Side-chain swaps in a minibinder against the SurA PpiC domain

A tryptophan on a strand is the landmark of this site on the PpiC domain of the chaperone SurA from Vibrio parahaemolyticus. Together with proline, isoleucine and phenylalanine side chains, it forms a hydrophobic patch bordered by polar and charged groups.

Target sequence: TVQYKIGHIQLRFTDGQDKSEVEAQAKALVKKLNDGADFTEMAYTYSKGPKALQGGDWGWMRKEEMPTIFADQIKMQNKGSIIGPFRSGVGFHILKIED

Starting binder: MLSLKERLERVVDRTMRRYNLPPGTARRALAAKRRVLADLEAGEPPDREALDTLEIYMSTYPNEEIGAEYERIIREVYARA

The two are predicted to dock like this:
Amino acid sequence: TVQYKIGHIQLRFTDGQDKSEVEAQAKALVKKLNDGADFTEMAYTYSKGPKALQGGDWGWMRKEEMPTIFADQIKMQNKGSIIGPFRSGVGFHILKIED
Amino acid sequence: MLSLKERLERVVDRTMRRYNLPPGTARRALAAKRRVLADLEAGEPPDREALDTLEIYMSTYPNEEIGAEYERIIREVYARA
């Protein structure tokens, strides 16, 4: 099956922080990325998720190996595009899907 | 008086029972869970690749109460890795 190279940035909720502030931060970061900011640099700088110090590089994954919320986005996906932000129980996620 | 291993196991199992995983996702997540729990049981630093793999799946579930519980536990686990 087809594999996708996944870049991931995660902003996490912290105690006492207004969750709408985290959402605004995530949206601002998506805007920076859409305006041409380097995804790997932004992941290194801002992500609190897995592989943050490797530029958010999750490597190649088949769709059936992905978390469901990411797999669902691929159905609507434009390759090379920034996808997100998505909310989960721990914060907001931003993806870059490469072929 | 639950150990870190027991706290992690409980939150992960609770999440996985609550949410349906595709079979390939379930296989990867369970393998990662087993490796991390085995390392904690042995008093060893958790394998970083297994821990990152487990985190990939566990950080995406929607329930925020479980998410907050998971966040506190996983932070302690990463401190040992």

The 81-residue binder lays helix 3 across target P50, W58, P67, I69 and F70, with helices 2 and 4 adding contacts. All structures and binding effects here are computed, not measured. Each candidate is made from and compared with the parent sequence, the best design so far.

1. T60I, in helix 3, gives a poorer predicted binder. The threonine rests against target P67, I69 and F70. Isoleucine might seem suited to those neighbours, but it cannot be placed reliably, so the cause stays open.

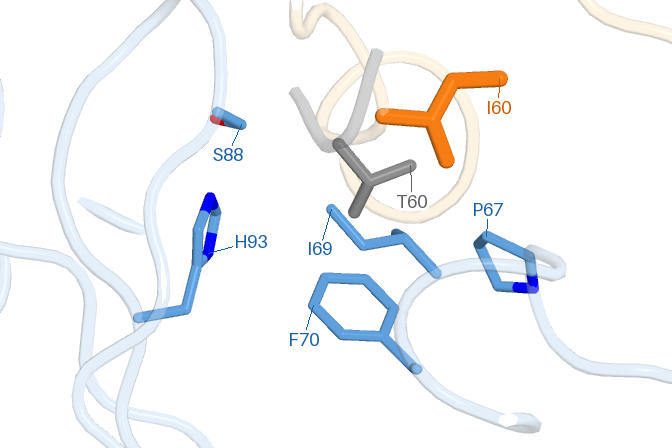
T60I beside target P67, I69 and F70, with the old side chain gray, the new one orange and target residues blue. These views use one predicted model apiece and draw its polar contacts as dashes; the text follows the consensus of the predictions, so the two can differ.

2. With I56L, also in helix 3, the modelled interface improves. Isoleucine touches target P50, W58 and P67; leucine gives up P50 but reaches H8 and F70. Branching farther from the backbone probably fits the patch better. Although binder R28 loses its salt bridge to target E65, the swap is carried forward.

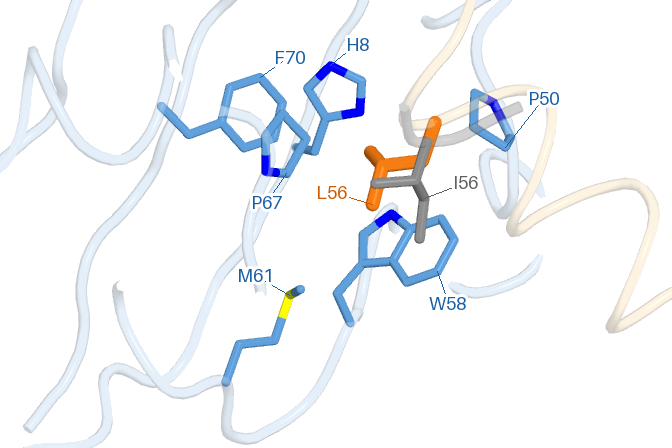
I56L among target H8, P50, W58, P67 and F70.

3. R28L, in helix 2, is disfavored by the calculation. The arginine now only grazes target M61 and E65, and leucine just brushes M61. The binder shifts, however, and its S59 loses hydrogen bonds to target Q10 and S88, so the cost may be indirect.

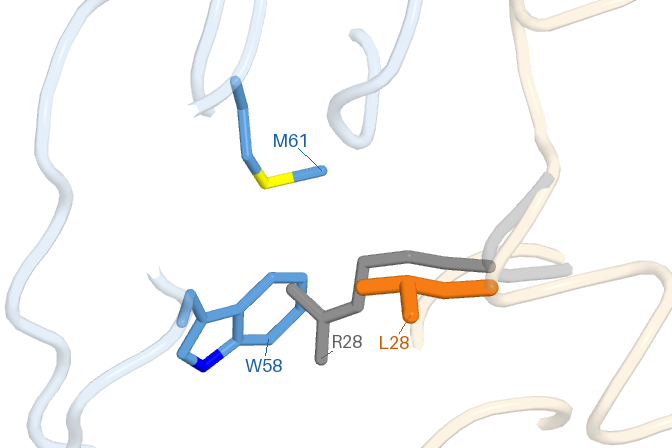
R28L near target W58 and M61, with the old binder laid onto the new pose.

4. S59L, in helix 3, makes predicted binding much weaker. The backbone still hydrogen-bonds to target S88 and H93, but the serine's bond to Q10 is traded for packing against V90. The added nonpolar contact seems poor compensation for depriving that glutamine of its partner.

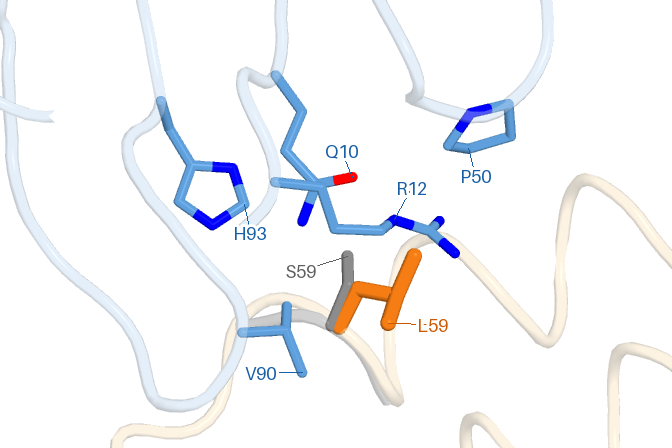
S59L with target Q10, V90 and H93.

5. G24K, in helix 2, leaves the modelled interface about the same. Glycine hardly meets target E64 and E65, whereas lysine forms a salt bridge with target E64. Such a pair may gain little if water competes for both charges. The parent sequence stays.

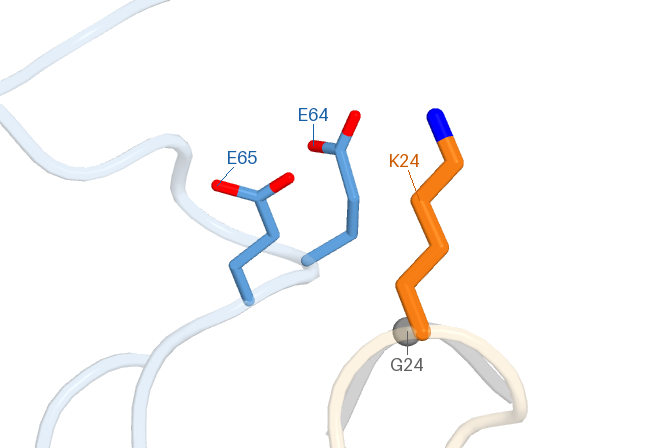
G24K beside target E64 and E65.

6. T25N+E49D+R75K, spanning helices 2, 3 and 4, is a far poorer predicted binder. Asparagine keeps the threonine's hydrogen bond to the target M66 backbone but loses those to target E64. The shorter acid at 49 drops the salt bridge to target K51, and neither residue at 75 makes a lasting contact. The penalty cannot be assigned to any one swap.

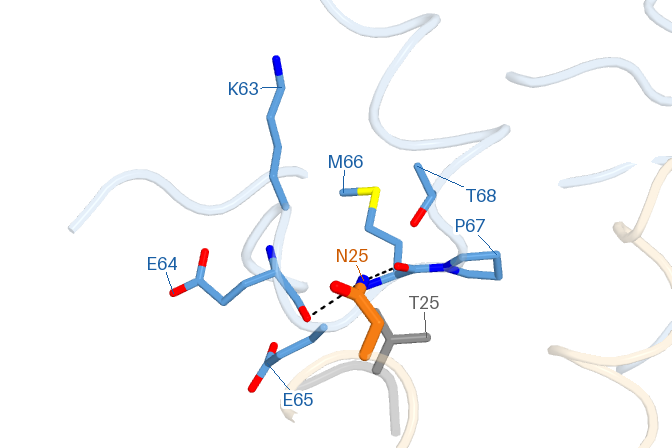
T25N with target E64, E65 and M66.

7. With L56A, the modelled interface deteriorates sharply. Leucine spans target H8, W58, P67 and F70, while alanine reaches only W58. A methyl group presumably leaves the patch underfilled, so both bulk and shape appear to matter at this position.

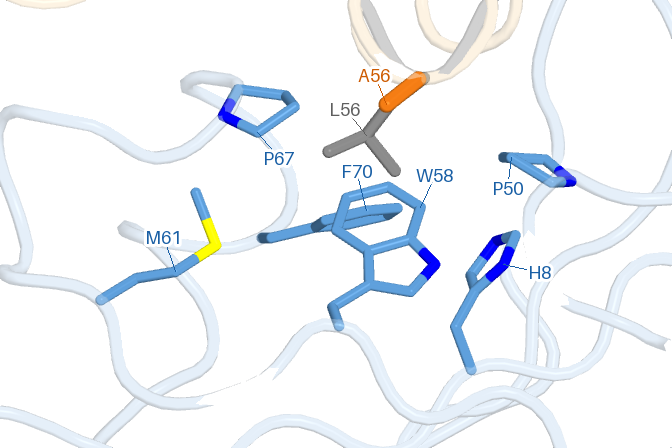
L56A among target H8, W58, P67 and F70.

8. The calculation strongly disfavors T25K. Like threonine, lysine hydrogen-bonds to the backbone of target E64 and M66, and it adds a bond to K63 and packing against E64 and E65. Yet the binder moves, and its S59 again lets go of target Q10 and S88. Accommodating the long side chain may pull helix 3 out of place.

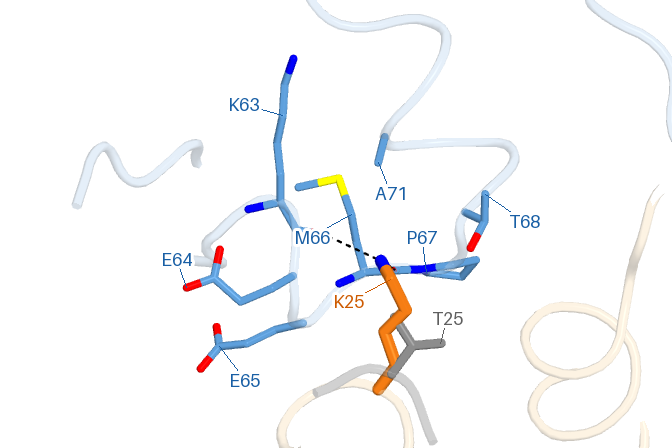
T25K alongside target K63, E64, E65 and M66.

9. Predicted binding is essentially unchanged by Y57M, in helix 3. Methionine keeps the contact with target P67 but loses the tyrosine's packing against M66 and its hydrogen bond to the E65 backbone. Those may be dispensable, or offset by new packing from binder D52 and L56. Tyrosine is retained.

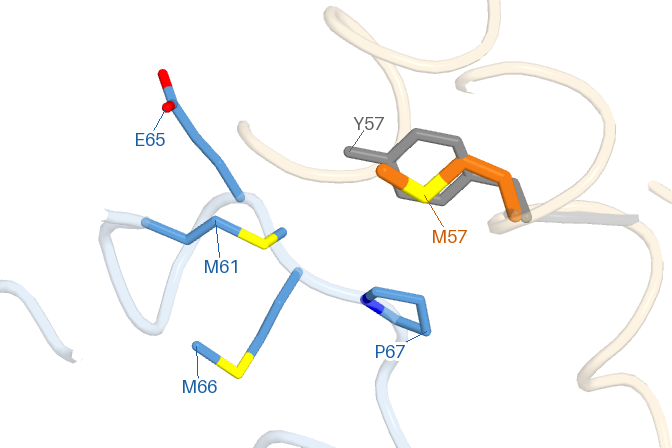
Y57M near target E65, M66 and P67.

10. E55D, in helix 3, makes predicted binding much stronger. Both acids pair with target R12 and lie against P50. Elsewhere, binder D52 gains contact with target W58, and binder T25 exchanges its hydrogen bonds for packing against target E65. The shorter acid may hold the helix more snugly, though the contacts do not explain so large a gain. This becomes the parent sequence.

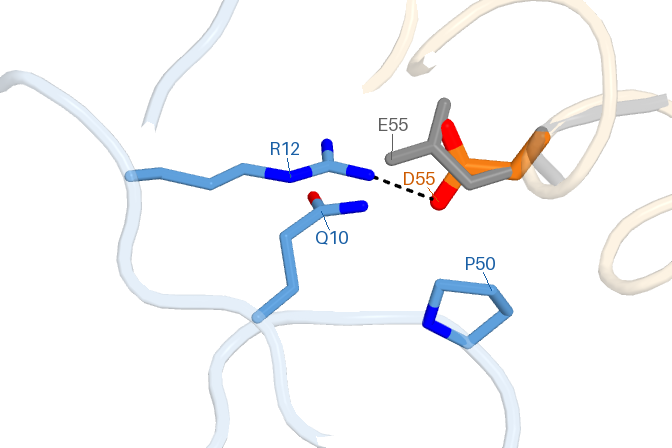
E55D with target Q10, R12 and P50.

11. S59W yields a much poorer predicted binder. The hydrogen bonds to target Q10, S88 and H93 all disappear, leaving only a contact with I69. The indole is probably too large for the polar niche that serine occupies.

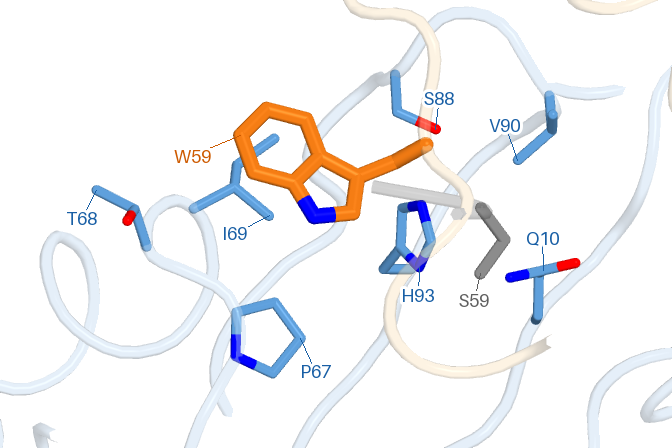
S59W among target Q10, I69, S88 and H93.

12. With D52L, in helix 3, the modelled interface deteriorates. Leucine still meets target P50 and K51 but loses the aspartate's contact with W58. An acid may also suit the neighbourhood of the positive K51 better, even without a salt bridge.

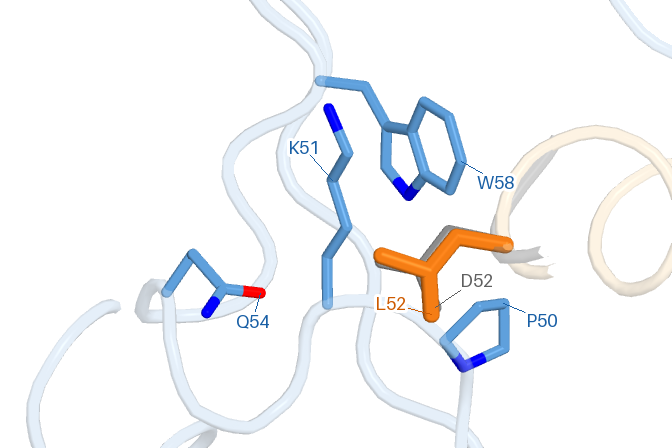
D52L beside target P50, K51 and W58.

13. E64Q, in the binder's helix 4, is heavily disfavored by the calculation. The glutamate forms salt bridges with target K19 and R87 and rests against F13 and G89. Glutamine holds none of these, and the binder shifts. Since the side chains are nearly the same size, the lost charge is the likely cause.

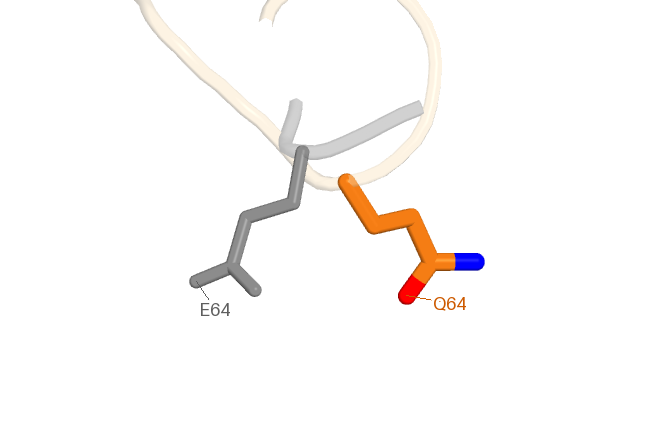
Binder E64Q, with the old binder laid onto the new pose and no target residue close enough to draw.

14. T25A+Y61Q+E71V is a better predicted binder. Alanine keeps the contact with target E65, gives up M66 and restores a backbone hydrogen bond to target E64. In the loop after helix 3, glutamine preserves the tyrosine's backbone bond to target G89. In helix 4, valine trades a salt bridge with target R12 for nonpolar packing against V90, which binder S59 now also touches. No swap can be credited alone, and all three are carried forward.

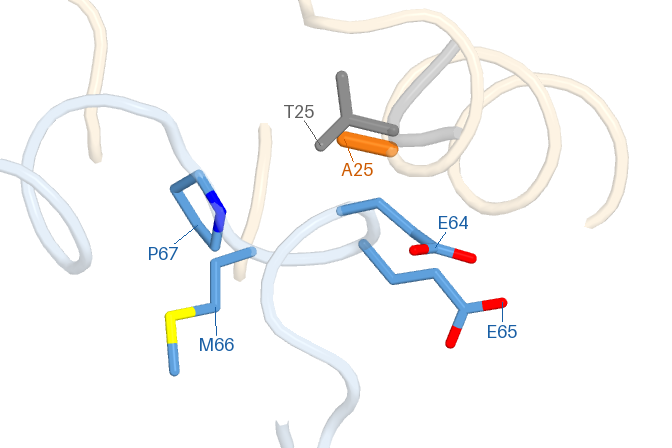
T25A with target E64, E65, M66 and P67.

15. S59N makes little difference to predicted binding. Asparagine preserves the serine's hydrogen bonds to target Q10, S88 and H93, consistent with a need for a compact polar residue. It also adds packing against Q10, perhaps offset by binder D55 losing its salt bridge to target R12. Serine stays.

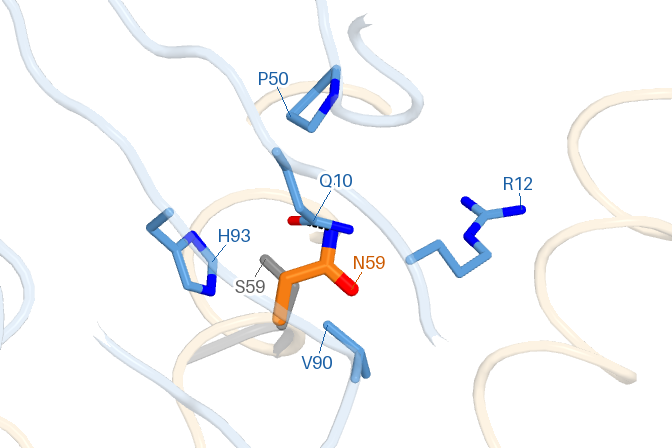
S59N near target Q10, R12, V90 and H93.

16. Q61V is neither favored nor disfavored by the calculation. Valine makes the same main-chain hydrogen bond to target G89 as glutamine and tyrosine, which probably explains why the side chain matters little. The parent sequence is unchanged.

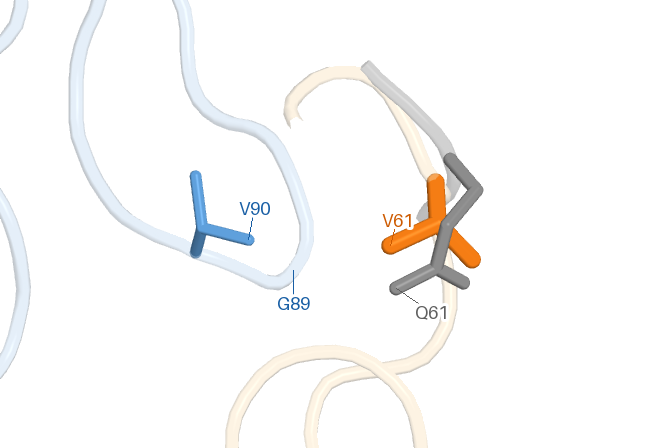
Q61V beside target G89 and V90.

The best design overall is candidate 14, which carries T25A+E55D+I56L+Y61Q+E71V. Its interface is modelled with confidence, and its predicted binding is much stronger than that of the starting binder.

Final binder: MLSLKERLERVVDRTMRRYNLPPGAARRALAAKRRVLADLEAGEPPDREALDTLDLYMSTQPNEEIGAEYVRIIREVYARA

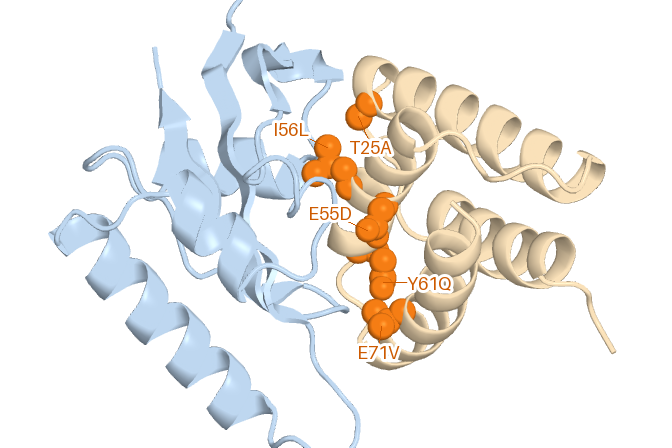
The final complex, with the target pale blue, the binder pale orange and side chains that differ from the start as orange spheres.

Against this target, the predictions favor an interface carried by binder positions 55, 56, 59 and 64. Position 56 does best with leucine against target W58, P67 and F70, and position 59 with a compact hydrogen-bonding partner for target Q10, either serine or asparagine. Acids suit the basic border: aspartate at 55 for target R12, glutamate at 64 for target K19 and R87, and a supporting aspartate at 52 beside target K51.

The calculation also prefers arginine at binder position 28 and threonine at 60 to the hydrophobic replacements tried, and favors A25, Q61 and V71 as a set. Positions 24, 57 and 61 tolerate the swaps tested. The changes to avoid, by these predictions, are shrinking 56, putting hydrophobic bulk at 59, removing the charge at 52 or 64, and placing a long side chain such as lysine at 25.